# Side-chain substitutions in a minibinder against a DUF86 domain-containing protein

Target, a DUF86 domain-containing protein: MIDFGENTGIRAIVGFTDATKDLIESKSNPYNYPKMVELSPPEHLEKRLKEAREFKEKGDIQQSCEKLYLVVESIIKILAEKENVEAYQKAISGRGWNTYLLGEAVAELEEKYSKEPDKIGNLIGHIWDKALILHRYGFHDNYISKKAFLRSYEFITENLPIIAQKAGIKLKFNP

Starting minibinder: MSPLEQLKKLMKMFSQTVSGSVRSLKRAYKSLKKSKEKKDSKSIIEQMLETVNYMEKDMKDYMEDFREVLEKIKKEL

In silico complex, binder last:
Amino acid sequence: MIDFGENTGIRAIVGFTDATKDLIESKSNPYNYPKMVELSPPEHLEKRLKEAREFKEKGDIQQSCEKLYLVVESIIKILAEKENVEAYQKAISGRGWNTYLLGEAVAELEEKYSKEPDKIGNLIGHIWDKALILHRYGFHDNYISKKAFLRSYEFITENLPIIAQKAGIKLKFNP
Amino acid sequence: MSPLEQLKKLMKMFSQTVSGSVRSLKRAYKSLKKSKEKKDSKSIIEQMLETVNYMEKDMKDYMEDFREVLEKIKKEL
Repeated sequence: MIDFGENTGIRAIVGFTDATKDLIESKSNPYNYPKMVELSPPEHLEKRLKEAREFKEKGDIQQSCEKLYLVVESIIKILAEKENVEAYQKAISGRGWNTYLLGEAVAELEEKYSKEPDKIGNLIGHIWDKALILHRYGFHDNYISKKAFLRSYEFITENLPIIAQKAGIKLKFNP
Repeated sequence: MSPLEQLKKLMKMFSQTVSGSVRSLKRAYKSLKKSKEKKDSKSIIEQMLETVNYMEKDMKDYMEDFREVLEKIKKEL
């Protein structure tokens, strides 16, 4: 709404990640307001988690990495909005989310949650670091050893319910 | 992908993973220096120990991967 400037249309679209794709789809169909077309956050997350598991079982490490990354990305965005972190404010007033802003949001969330007894500050950071590896090397580069993938997959999926619950989401995921 | 290119990507992944863990430890260290209550300090130290445990598990995986790739390269000489 405010701060994109004259060049925002083309450069913003080209420069964005998967969040840019979702935004473009939203703009192309203005009647698809959230209530009728979008899955609720729990349903959306459960769908992506089921896809990540199905790809893992098929041996498609590349696609499993991306689906799992998208789940982590979504939870970080929800938490960043809930806590109104500076990175979220920059994302909505600027060109949207990117991996730099997501990393900044994670750092802010880690600090905000650092005194909570549920380990969430530490878990958010480690989950993000592993998800970013899966995204960059598992998905984009299509190279990660099966063992490194499985360890990251297991770490993320085992701890994901904790950070999802902080976002108000109870996952019924079976890894 | 060639074994040499695999080695290059492995070095990048390893470096990024280590940097993430060190960043987590540095952040916890800053919090520990600001902490005034013993129970808060104890919790921060437990968090740091947990990070060290994660690093150990990751190191095992990377060491195995490095060995495998280097053996492939040696075999091609």

All structures and binding outcomes described here were computed, not measured.

1. Q47N, in the binder's second helix, was predicted to strengthen binding relative to the starting design. Glutamine had simply rested against target N122, whereas asparagine hydrogen-bonded to the backbone of target S114 and N122 and also touched K119. The shorter amide probably suited the distance to the target's main chain. Elsewhere, binder S24 and S43 gained hydrogen bonds, while R23 lost its salt bridge to target D129. The mutant became the reference.

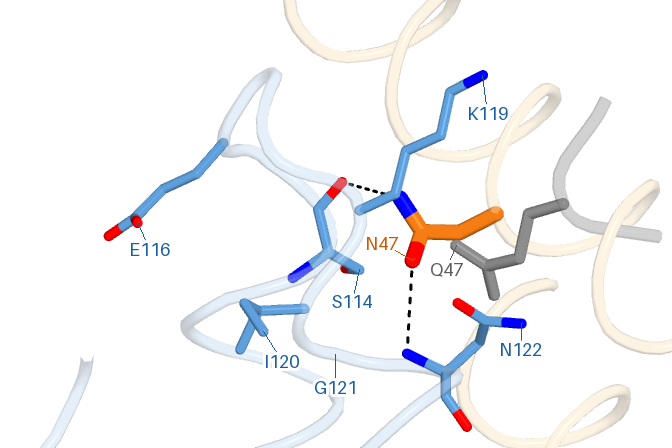
Q47N near target S114, K119 and N122, with the old side chain in gray, the new one in orange and target residues in blue. Here and below, any dashes link polar atoms that lie close in one sampled model; the text follows the consensus of the predictions, so the two can differ.

2. With S31N and D58R together, the binder was far less likely to bind, by the model, and both were discarded. S31 had only grazed target E111, but D58 had formed a hydrogen bond to target H126 and a salt bridge to K130. The mutant could not be placed reliably on the target. Repulsion between arginine and K130 was a plausible cause, although neither substitution was tested alone.

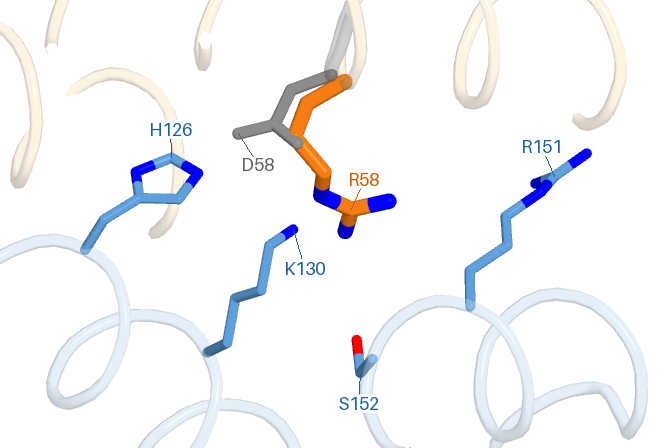
D58R, laid onto the earlier design's pose, near target H126, K130 and R151.

3. D61E left predicted affinity about the same and was not kept. In the second helix, aspartate had held target R151 through a salt bridge and a hydrogen bond. The longer glutamate lost both but still lay against the arginine, which suggested that this particular ion pair contributed little.

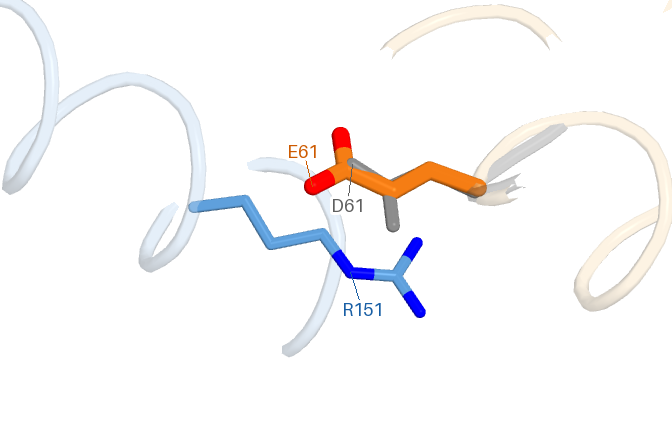
D61E beside target R151.

4. The pair G20H and T51Y was expected to make little difference to affinity. Both original residues had scarcely reached the target. Histidine, in the first helix, now met target G125 and D129, while tyrosine, in the second, hydrogen-bonded to target E110 and lay against N122 and H126. These gains may have been offset by the loss of binder Q16's hydrogen bond to target Y137 and binder R27's salt bridge to E110. The reference was unchanged.

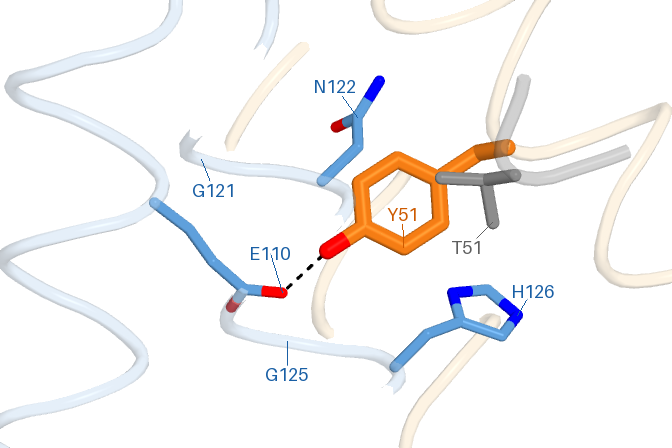
T51Y among target E110, N122 and H126.

5. For Y54F, the model predicted essentially unchanged binding, and the reference stood. Tyrosine in the second helix had nestled against target H126 and F155; phenylalanine kept those neighbors and added L123. The hydroxyl appeared dispensable in this partly nonpolar site.

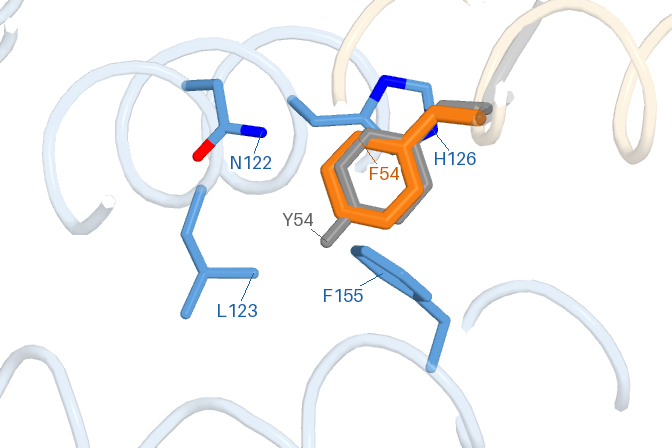
Y54F with target N122, L123, H126 and F155.

6. T17M, in the first helix, was predicted to diminish binding and was dropped. Threonine had brushed target I133, but methionine found no stable partner despite its greater length. Binder Q16 and N47 lost hydrogen bonds to target Y137 and N122, respectively, although binder D65 gained a salt bridge to K147. The larger side chain may have disturbed the fit indirectly.

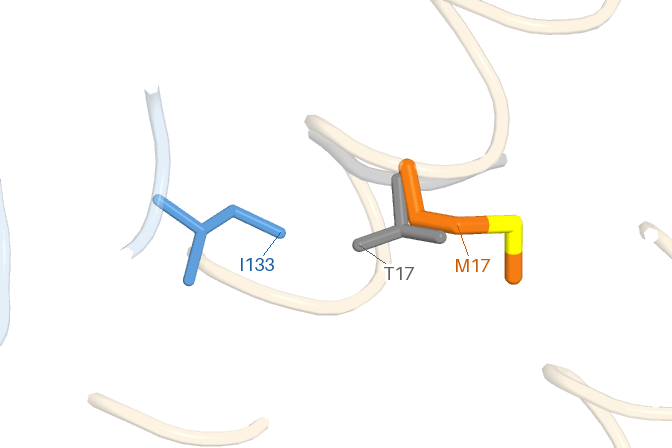
T17M near target I133.

7. M13Q was expected to reduce affinity, so methionine stayed. From the first helix it had fitted against a hydrophobic patch formed by target I133, Y137 and I144. Glutamine kept Y137 and hydrogen-bonded to the backbone of target Y143, but it lost the isoleucines, and the binder shifted on the target. The new polar contacts seemed a poor exchange for burying nonpolar surface.

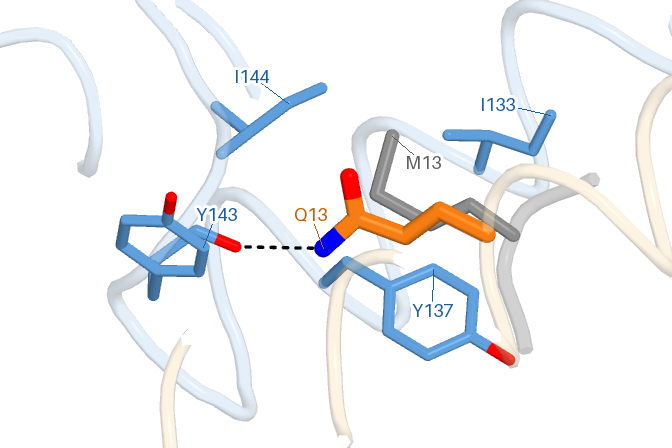
M13Q with target I133, Y137, Y143 and I144.

8. S21K made the binder more likely to bind, by the model. Serine in the first helix had hardly reached target H126 and D129. Lysine lay along H126, hydrogen-bonded to it and formed a salt bridge with D129. Its length and positive charge apparently outweighed the loss of binder N47's contacts with target N122 and of binder E64's salt bridge to R151. This mutant became the reference.

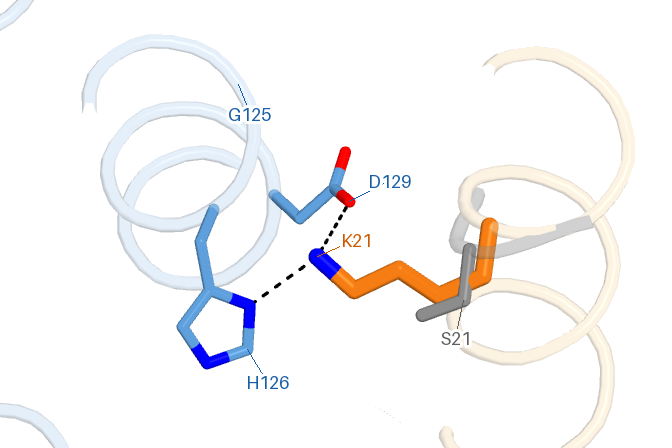
S21K near target G125, H126 and D129.

9. Combining E50G with Y54F, both in the second helix, was predicted to boost binding, and both were carried forward. Glutamate had leaned on target K119 and N122, whereas glycine only skimmed N122. Phenylalanine retained the tyrosine's contacts with target N122, H126 and F155 and added L123, while binder N47 regained its hydrogen bond to the N122 backbone. Removing the glutamate may have let the helix settle. Y54F alone had been neutral in an earlier reference, which pointed to E50G or the combination, but E50G was never tested separately.

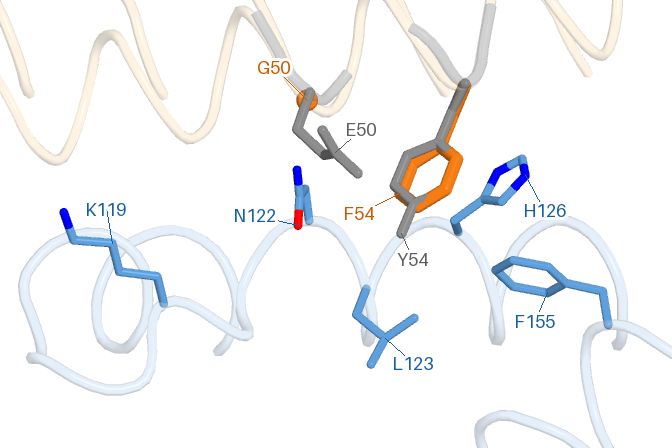
Y54F and E50G with target K119, N122, L123, H126 and F155.

10. K12R had no appreciable effect on predicted binding and was set aside. Lysine and arginine each rested against target Y137 from the first helix, so either long, basic side chain seemed adequate.

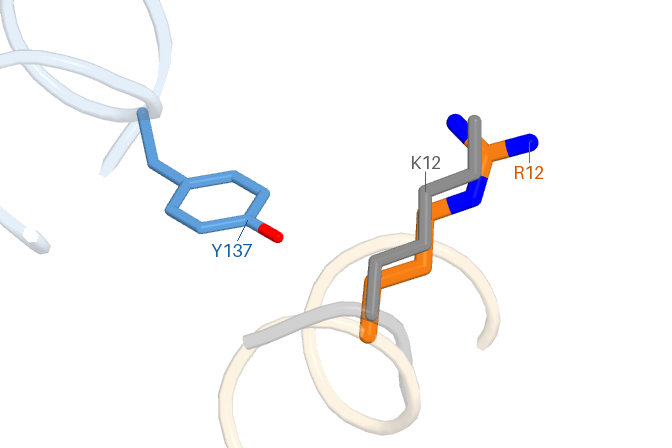
K12R beside target Y137.

11. F54T was predicted to weaken binding greatly, and the reference kept its phenylalanine. The ring had spanned target N122, L123, H126 and F155, but threonine reached only H126. Hydrogen bonds gained by binder S43, N47 and T51 did not make up the difference. Since tyrosine and phenylalanine had performed alike, the site probably depended on a large aromatic surface.

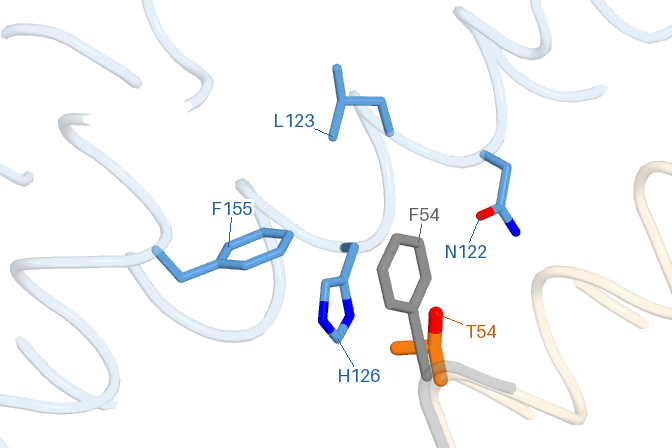
F54T with target N122, L123, H126 and F155.

12. The D65N mutant was less likely to bind, by the model, and was not retained. Aspartate in the second helix had formed a salt bridge with target R151, while the neutral asparagine made only glancing contact with A148 and R151. Because the side chains were similar in size, the lost charge was the likely cause.

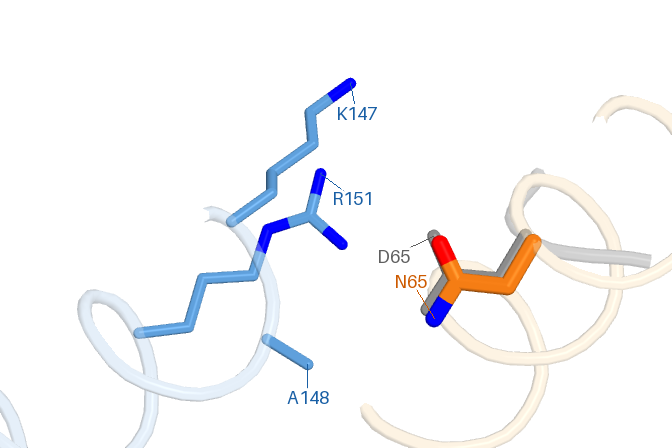
D65N near target K147, A148 and R151.

13. Together, M13F and E68N were expected to reduce affinity sharply, and neither was kept. Phenylalanine touched target Y137 but lost methionine's contacts with I133 and I144. In the second helix, asparagine gave up glutamate's salt bridge to target K147 and found no lasting replacement. Binder Q16 also lost contacts with target I133 and Y137, and binder E64 its salt bridge to R151. A rigid ring fitting the patch poorly, the missing charge, or both could have been responsible.

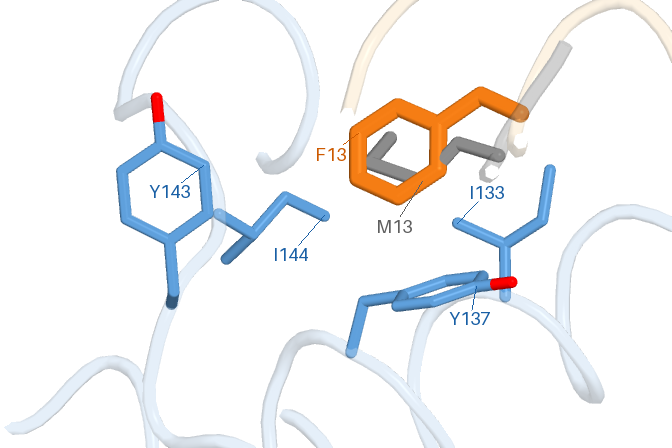
M13F with target I133, Y137, Y143 and I144.

14. Predicted affinity was little changed by D61N, which left the reference in place. Asparagine stayed against target R151 and replaced the salt bridge with a hydrogen bond. As with D61E, the ion pair appeared expendable, in contrast to the one made by binder D65 a helical turn away.

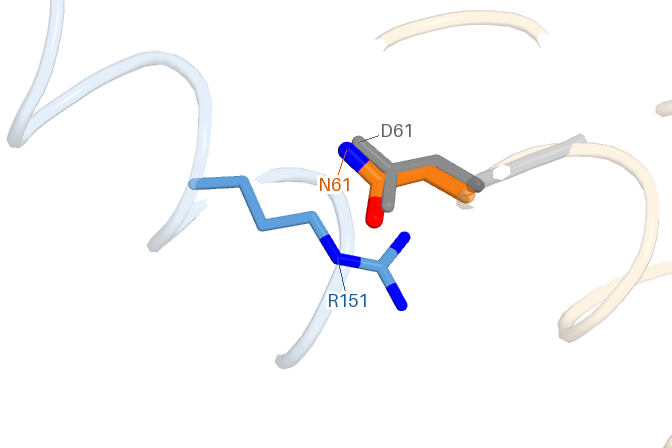
D61N beside target R151.

15. With K9I and E71S, the binder was about as likely to bind as the reference, by the model, and neither was adopted. Lysine in the first helix had formed a salt bridge with target D141 and touched Y143. Isoleucine lay against target Y137 and Y143 instead, perhaps trading an ionic contact for a comparable nonpolar one. Binder position 71 had no persistent target partner before or after.

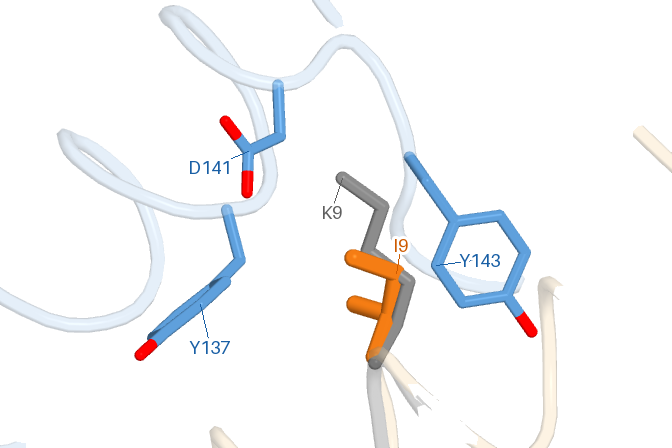
K9I near target Y137, D141 and Y143.

16. R27H, in the first helix, was predicted neither to strengthen nor to weaken binding appreciably, and arginine was retained. Histidine preserved the contact with target A107 but lost the salt bridge to E104. That bridge may have mattered little because binder R23 also paired with E104 in the reference.

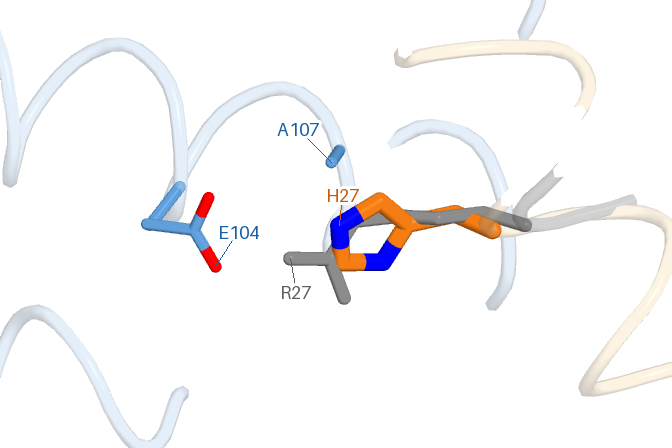
R27H with target E104 and A107.

17. R23F was expected to leave affinity roughly unchanged and was not adopted. This first-helix arginine had formed a salt bridge with target E104, whereas phenylalanine rested against target R11 and A107. Binder Q16 also lost its close fit against target R136. The ring's new contacts may have balanced these losses.

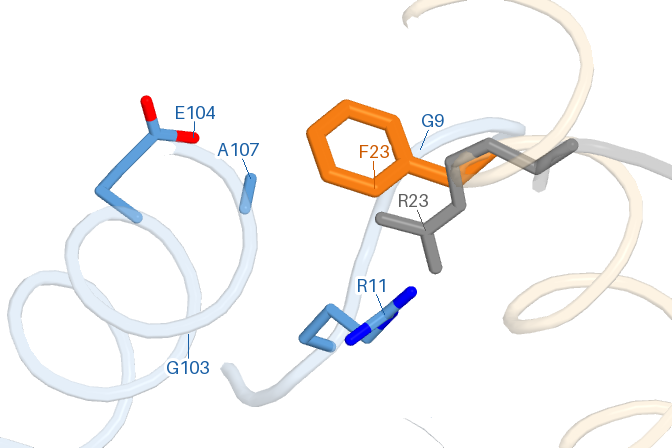
R23F near target R11, E104 and A107.

The best design was mutant 9, which carried S21K, Q47N, E50G and Y54F. It was predicted to bind far more strongly than the starting design, and its interface was modelled with confidence.

Final minibinder: MSPLEQLKKLMKMFSQTVSGKVRSLKRAYKSLKKSKEKKDSKSIIENMLGTVNFMEKDMKDYMEDFREVLEKIKKEL

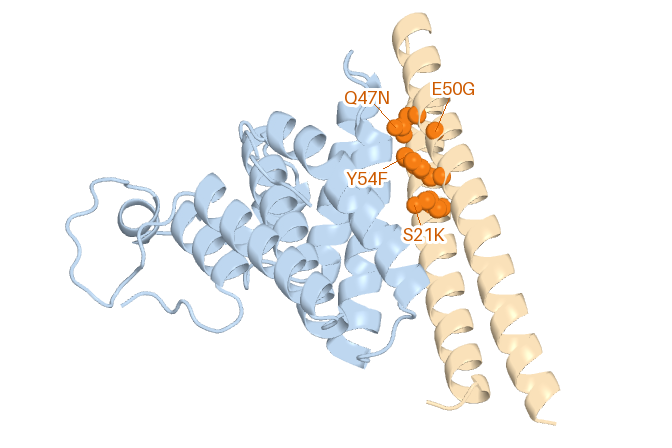
The final complex, with the target in pale blue, the binder in pale orange and the side chains that differ from the start as orange spheres.

The predictions favored a binder with two nonpolar anchors: an aromatic ring at position 54 against target L123, H126 and F155, and methionine at 13 against target I133, Y137 and I144. Around them, they favored polar side chains of the right reach, with lysine at 21 for target H126 and D129 and asparagine at 47 for the target backbone near N122. Glycine at 50 was favored in combination with F54. Facing the target's basic K130, K147 and R151, the best design kept acids at 58, 64, 65 and 68, although only D65 was shown by a single substitution to matter in the model.

Binder positions 9, 12, 23, 27 and 61 tolerated the replacements tried, so a salt bridge was not by itself a sign of importance. The predictions argued against a small side chain at 54, a polar one at 13, methionine at 17 and a neutral amide at 65, as well as the pairs S31N with D58R and M13F with E68N.